# Substitutions in a minibinder against archaemetzincin

The target, archaemetzincin: MIGILPIEGKELNEKIIKELHNYISEYFGRFGLNGEVLQKVSIRPFLYAYDEFRGQFLASEIAYKLSKICREKRLTALLGVTDVDLYVRGLNFVFGVALPPYKSAIISLHRLDPRFYGEPFDYDLFKERAIKEAVHELGHVFGLGHCADPRCVMHFSNSILDTDFKGVAFCRSCEEKIKYNIALLNLEGDE

The starting minibinder, 64 residues long: MKNKDAHDAILVIAEIKYKGKWYRGHFTIAAHEDGMVSIYLDDEFLAEIPQDEFFNLPIKYLEV

Modelled complex:
């Protein structure tokens, strides 16, 4: 079971959350996993991690809390989805971060919305970007690195343009690796 | 001095052996498009090394 935890800052797009749930359940269903949307929580408990000068939250603080929730709820993985902007030390921002040993990740919709770049609202583009980023971080959660194929969802995104260029799915090689890795988790979980 | 434009990171709580010394704590591993990773320990820069070198470092993952 892949948990999807909405974390609301200002106005989290509920339609995007529903589309992430539908896509993750369908796509990861091929690997024997379903998605479940958990009860939405507020960003407010994480205000201590807010950097006022950046206008961003330190992603590690949120991600480590998600890893504890993932373990406590006995989930196969937990994906946090927030509308606040994220950073990690040494980077200007992140679209998301993963904690693969702890089967958790967080993504931010903040810079996936076309309006962030001064463009008109475009739901289909926003949704597609969100799906790509969610699948990318779940790929890390299940043991994938970055892929050299620029059309693979695991390809490194230096900007939103790289995200728009790549697809929503793993290439064949990455798909075979993630199938194997998920199968190993099921065997370990039976012990 | 400026932060790098890498938009993806992996976070671990671990012990990592680097240059003959074990480091313990909260690591941020930031991947860059040039095949390098930057390693931060407890928010302080530790090293920047090739991705392949990083995957060969001894690592002991710790529980959250």
């Amino acid at each position: 079971m892949i948990g999807i935890l909405p974390i609301e800052g200002k106005e989290l797009n509920e339609k995007i959350i529903k589309e992430l749930h539908n896509y993750i359940s369908e796509y990861f269903g091929r690997f024997g996993l379903n998605g479940e949307v958990l009860q939405k929580v507020s960003i407010r408990p994480f205000l201590y991690a807010y950097d006022e000068f950046r206008g961003q939250f330190l992603a590690s603080e949120i991600a480590y809390k998600l890893s504890k929730i993932c373990r406590e709820k006995r989930l196969t993985a937990l994906l946090g989805v927030t509308d606040v902007d994220l950073y990690v030390r040494g980077l200007n921002f992140v679209f998301g971060v993963a904690l693969p040993p702890y089967k958790s990740a967080i993504i931010s919709l903040h810079r996936l919305d076309p309006r962030f770049y001064g463009e008109p609202f475009d739901y289909d583009l926003f949704k597609e970007r969100a799906i790509k980023e969610a699948v990318h971080e779940l790929g890390h959660v299940f043991g994938l690195g970055h892929c050299a194929d620029p059309r693979c969802v695991m390809h490194f995104s230096n900007s939103i343009l790289d995200t728009d260029f790549k697809g929503v799915a793993f290439c064949r090689s990455c798909e075979e690796k993630i199938k194997y890795n998920i199968a190993l988790l099921n065997l370990e979980g039976d012990e | 001095m400026k932060n790098k434009d890498a938009h993806d990171a992996i976070l671990v709580i671990a012990e990592i052996k680097y240059k003959g010394k074990w480091y313990r704590g909260h690591f941020t591993i930031a991947a860059h498009e040039d095949g390098m990773v930057s390693i931060y320990l407890d928010d302080e820069f530790l090293a920047e090394i090739p991705q392949d070198e990083f995957f060969n470092l001894p690592i002991k993952y710790l529980e959250v």

The site centres on a target strand running from Gly96 to Leu99. Around it lie target loops bearing Val88, Leu91, Phe93, Phe95, Pro101, Tyr102, His146 and Phe156 to Asn158, along with helices that contribute Ser60, Tyr64, His136 and His140.

All structures and binding effects here are computed rather than measured, and may be mistaken. Each step modifies the running best and is compared with it. At first that is the starting design, which has no reliable modelled position on the target.

## Step 1

Can you tell me if p.Leu11Glu compromises binding?

Yes, binding is predicted to suffer. The substitution replaces a hydrophobic side chain in the binder's first strand with a negatively charged one. Neither version is placed reliably, so a preference for nonpolar character here is only an inference. Leu11 stays.

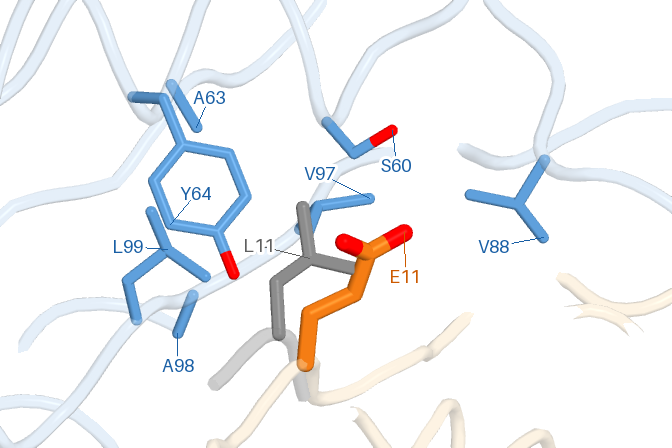
The p.Leu11Glu site, with the old side chain gray, the new one orange and target residues, including Ser60, Tyr64, Val97 and Leu99, blue. Throughout, dashed lines are the polar contacts of just the one model drawn; only those that persist from model to model count as bonds in the text.

## Step 2

What does p.His7Met do to the binder's affinity for the target?

Nothing meaningful; predicted affinity holds steady. A polar ring in a binder loop becomes a flexible, nonpolar chain. The binder's placement is uncertain before and after, leaving no contacts to interpret, and the substitution is dropped.

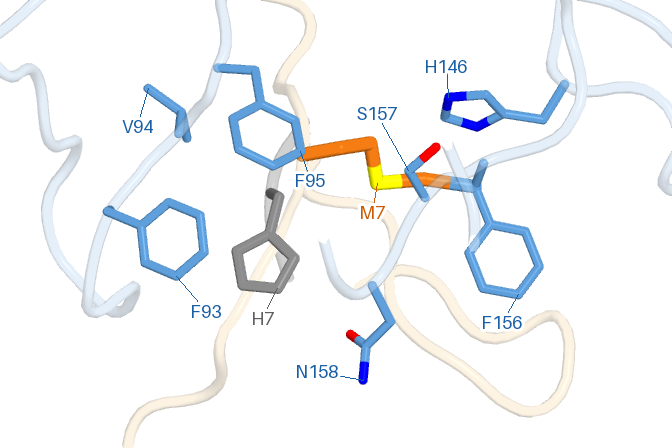
The p.His7Met site near target Phe93, Phe95, Ser157 and Asn158.

## Step 3

Tighter or looser binding after p.His7Ile together with p.Ile13Tyr?

Neither, really, in the prediction, although this variant does settle into a defined position. In the binder's loop, Ile7 rests against target Phe93, Phe95 and Ser157. In its first strand, Tyr13 lies against target Tyr64 and makes backbone hydrogen bonds to Tyr64 and Tyr102. These plausible contacts bring no clear advantage, so the starting design remains the running best.

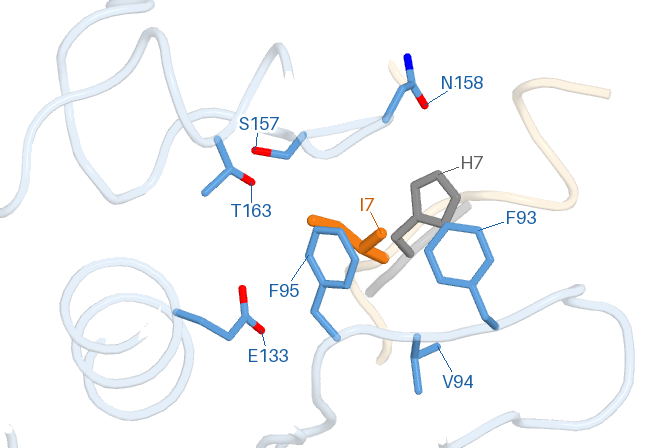
The p.His7Ile site with target Phe93, Phe95 and Ser157.

## Step 4

What is the binding outcome of p.Asn56Lys?

No meaningful shift is predicted. The substitution puts a positive charge on the binder's helix in place of a neutral amide. Neither version docks convincingly, so no partner for that charge can be identified. Asn56 stays.

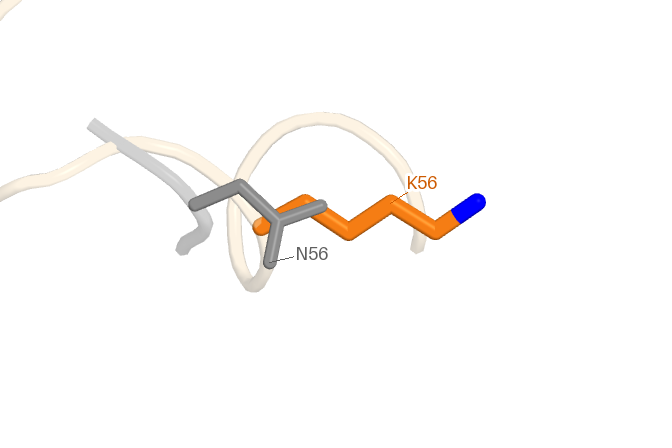
The p.Asn56Lys site, with no target residue close enough to be drawn.

## Step 5

Should I worry that p.Thr28Trp might wreck binding?

No, it is predicted to leave binding much as it was. Tryptophan offers far more nonpolar surface than threonine on the binder's second strand, yet the binder still finds no dependable placement. The substitution is not kept.

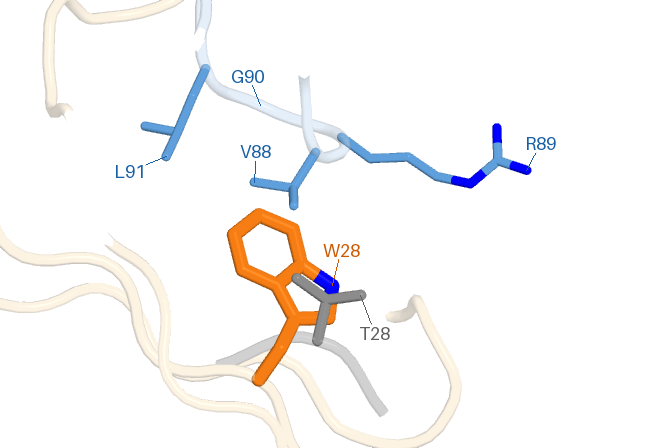
The p.Thr28Trp site beside target Val88, Arg89, Gly90 and Leu91.

## Step 6

Consider p.Ala9Gln. Does it raise, lower or preserve binding to the target?

It lowers predicted binding. A methyl group in the binder's first strand gives way to a longer, polar side chain. The position may have little room or tolerate polarity poorly, though neither model is certain enough to show this. Ala9 stays.

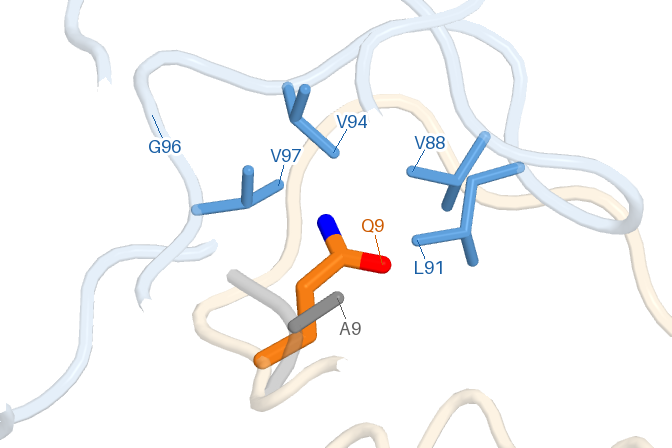
The p.Ala9Gln site among target Val88, Leu91, Val94, Gly96 and Val97.

## Step 7

Can you tell me if p.His7Ile combined with p.Tyr40Phe compromises binding?

No, predicted binding is about the same. The binder's loop gains a branched hydrophobic residue while its third strand loses a hydroxyl group. With no trustworthy arrangement of the complex, contacts cannot explain the result. Neither substitution goes forward.

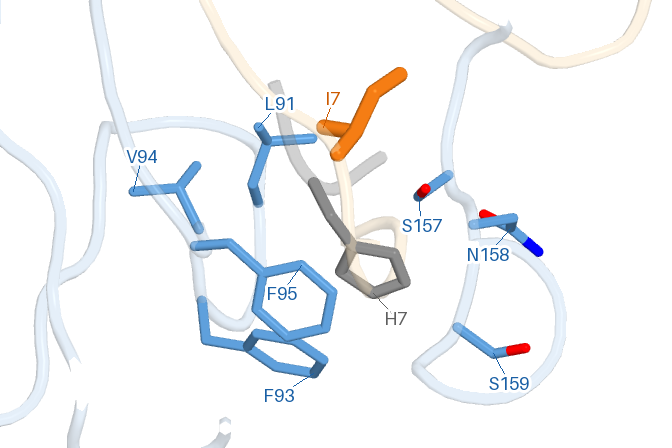
The p.His7Ile site near target Leu91, Phe93, Phe95 and Asn158.

## Step 8

What do p.Leu11Arg and p.Tyr61Arg together do to affinity?

They lower it, according to the prediction. Long, positively charged side chains replace a leucine in the binder's first strand and a tyrosine in its fifth, and the placement remains unresolved. The loss fits the idea from step 1 that position 11 disfavors charge, but either substitution could be responsible. Both are dropped.

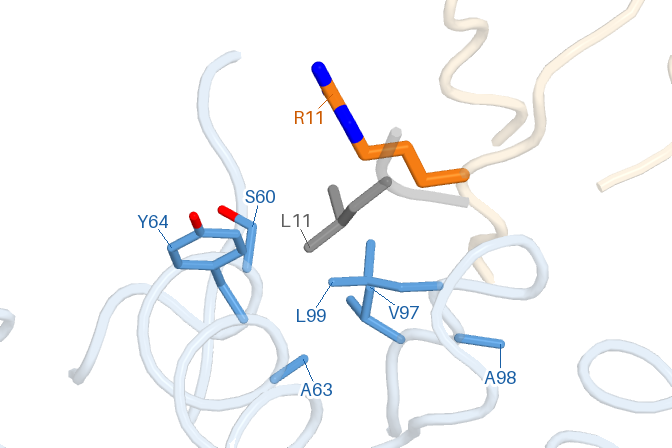
The p.Leu11Arg site with target Ser60, Tyr64, Val97 and Leu99.

## Step 9

Tighter or looser binding after p.Val12Met?

Tighter, as modelled. The previously unplaced binder now takes a defined position, with Met12 in its first strand making a backbone hydrogen bond to target Tyr64. That bond does not require a methionine side chain, so the benefit may be indirect: exchanging branched valine for a more flexible residue could help the strand settle. This variant becomes the running best.

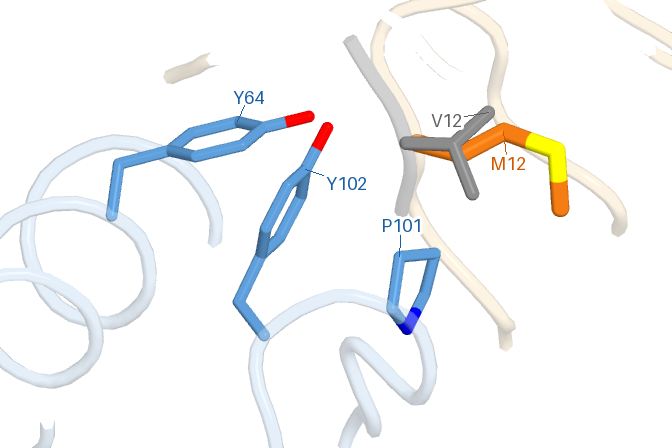
The p.Val12Met site beside target Tyr64, Pro101 and Tyr102.

## Step 10

What is the binding outcome of p.Phe55Arg?

There is no meaningful shift in computed binding. In the running best, Phe55 on the binder's helix has no consistent contact with the target, and arginine only grazes target Gly145 and His146. Such a marginal position probably contributes little with either side chain. Phe55 stays.

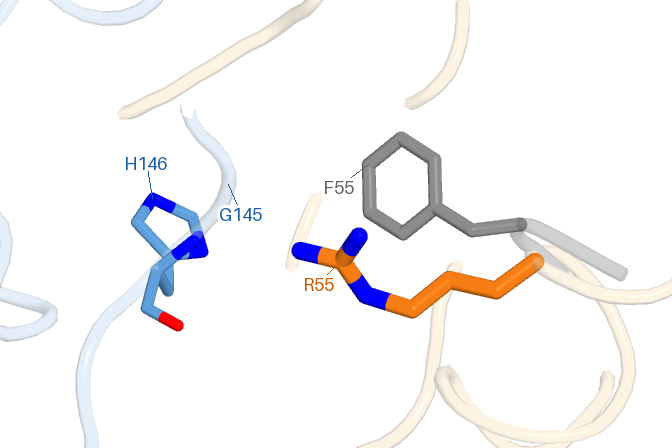
The p.Phe55Arg site near target Gly145 and His146.

## Step 11

Should I worry that p.His26Ile might wreck binding?

Yes, binding is predicted to worsen. His26, on the binder's second strand, leans against target Tyr64, whereas the isoleucine variant cannot be placed reliably. A flat, polar ring may suit the tyrosine better than a branched aliphatic group does. His26 stays.

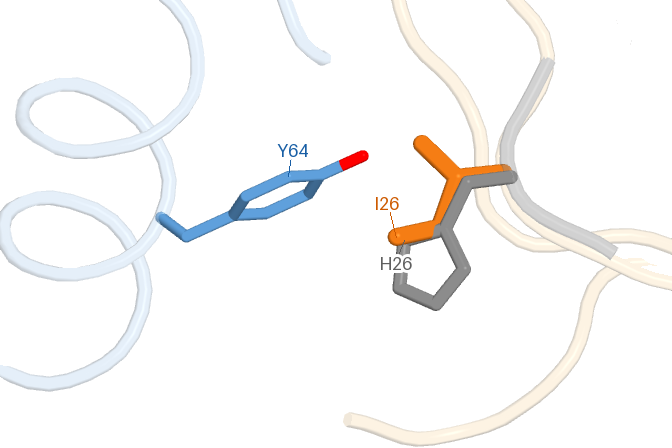
The p.His26Ile site with target Tyr64.

## Step 12

Consider p.Ala30Leu. Does it raise, lower or preserve binding?

It raises predicted binding by a large margin. Both residues touch target Leu91 from the binder's second strand, but leucine plausibly covers that hydrophobic side chain more fully.

Contacts also shift elsewhere. Binder Met12 now meets target Pro101, while binder Thr28 and Tyr40 lose touch with target Val88 and Gly90, respectively. Part of the gain may therefore come from a change in how the binder sits. Leu30 joins Met12 in the running best.

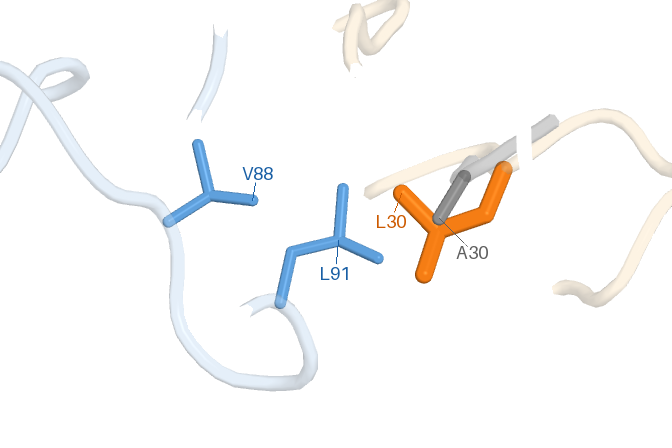
The p.Ala30Leu site beside target Val88 and Leu91.

## Step 13

Can you tell me if p.Leu11Tyr compromises binding?

Yes, predicted binding is severely compromised. In the running best, Leu11 nestles against target Ser60, Val97 and Leu99, and its backbone pairs with that of target Ala98. With tyrosine, the binder loses its defined position. Taken with the earlier charged variants, this suggests a largely nonpolar space that accommodates leucine better than either a charge or a bulky, hydroxyl-bearing ring. Leu11 stays.

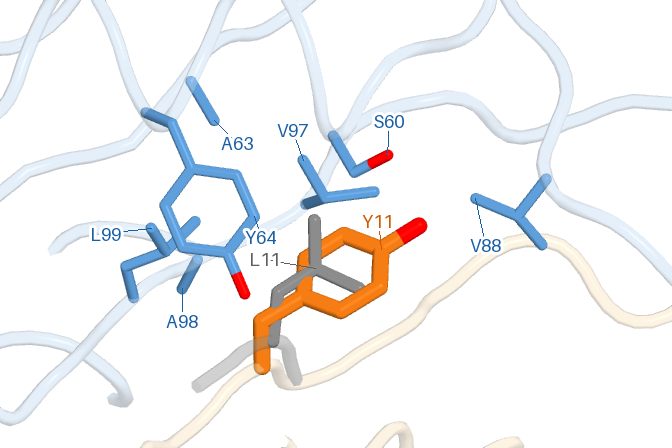
The p.Leu11Tyr site among target Ser60, Val97, Ala98 and Leu99.

## Step 14

What does p.Ala9Glu do to the binder's affinity?

It lowers predicted affinity sharply. Binder Ala9 touches target Val88 and forms backbone-to-backbone hydrogen bonds with target Gly96 and Ala98; the glutamate variant has no reliable placement. Glutamine was also unfavorable here, so charge alone is an unlikely explanation. The closely paired strands probably leave too little room for a long, polar side chain. Ala9 stays.

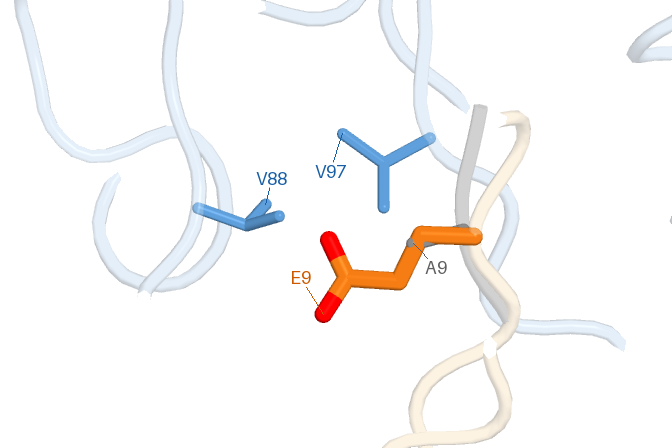
The p.Ala9Glu site with target Val88 and Val97.

## Step 15

Tighter or looser binding after p.Ile13His?

Tighter, by prediction. Ile13, in the binder's first strand, rests on target Tyr64 and makes a backbone hydrogen bond to target Tyr102. His13 keeps that bond and exchanges the packing for a backbone hydrogen bond to Tyr64. Meanwhile, the binder's terminal Val64 loses its backbone hydrogen bond to target Arg71.

Histidine may seat the strand better, but Tyr13 bonded to both tyrosines in step 3, in a different background, without a gain. The bonds alone may not explain the result. His13 enters the running best.

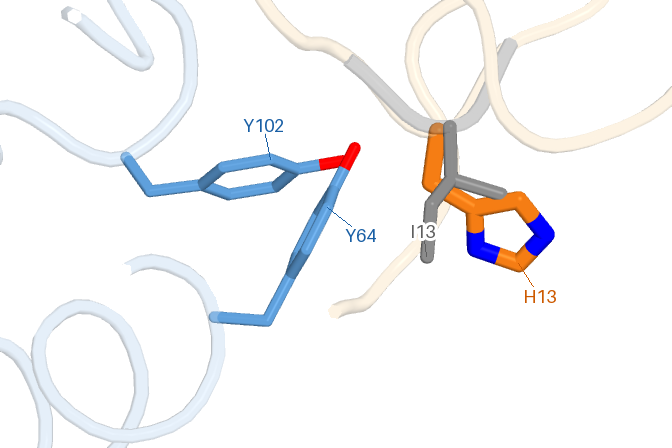
The p.Ile13His site beside target Tyr64 and Tyr102.

## Step 16

What is the binding outcome of p.Ala31Gly together with p.Ile59Lys?

A predicted improvement. Ala31, in the binder's second strand, sits against target His146, which glycine only brushes. Position 59, in the fifth strand, makes no lasting target contact as either isoleucine or lysine, and binder Lys4 loses its contact with target Asn158. These changes do not explain the gain, and neither substitution can be credited separately. Both are carried forward.

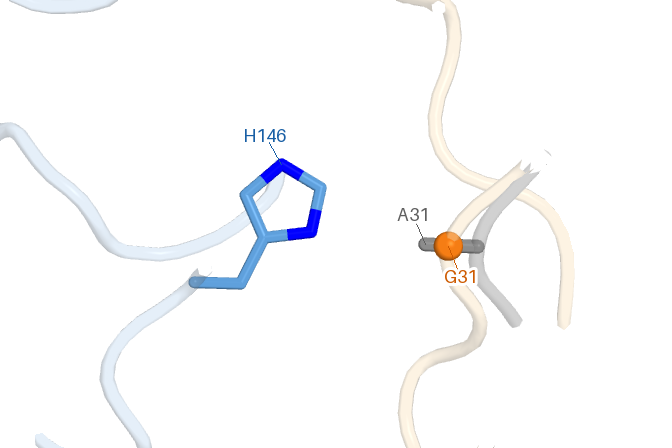
The p.Ala31Gly site with target His146.

## The final design and what the target favors

The best design overall comes from step 16 and carries p.Val12Met, p.Ile13His, p.Ala30Leu, p.Ala31Gly and p.Ile59Lys. It is predicted to bind far better than the start, with a confidently modelled interface.

Its sequence: MKNKDAHDAILMHAEIKYKGKWYRGHFTILGHEDGMVSIYLDDEFLAEIPQDEFFNLPKKYLEV

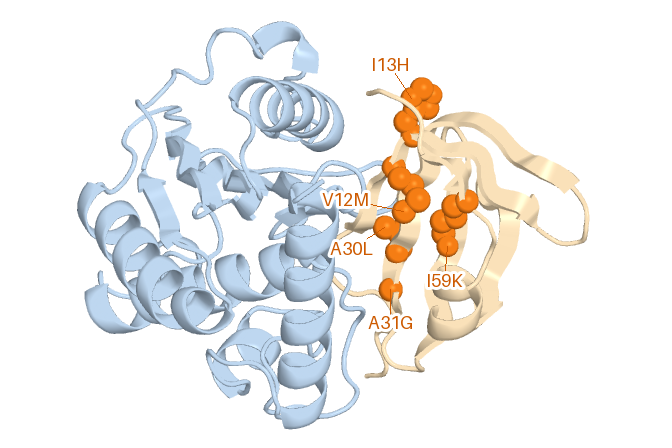
The whole final complex, with the target pale blue, the binder pale orange and the side chains that differ from the start as orange spheres.

The predictions favor a binder that lays its first strand along the target's backbone, with binder Ala9 and Leu11 bonding to the stretch from target Gly96 to Ala98. Binder His7 extends this pairing to target Phe95 and Ser157, although nonpolar replacements there make little difference in the starting background. Position 9 appears to need a small side chain and position 11 a medium aliphatic one. Further along, methionine is favored at 12, beside target Pro101, and histidine at 13, by target Tyr64 and Tyr102.

On the binder's second strand, the predictions favor leucine at 30 against target Leu91 and histidine at 26 against target Tyr64. Gly31 and Lys59 are supported only as a pair.

Polar contacts round out the modelled interface, though no step tests their worth. Binder Asp43 forms a salt bridge with target Arg89, and binder Asp8 hydrogen-bonds to target His136, His140 and His146 while lying near the like charge of target Glu137.

For predicted binding, the things to avoid are long polar or charged side chains at binder position 9, charge or a bulky ring at 11, and trading the ring at 26 for isoleucine.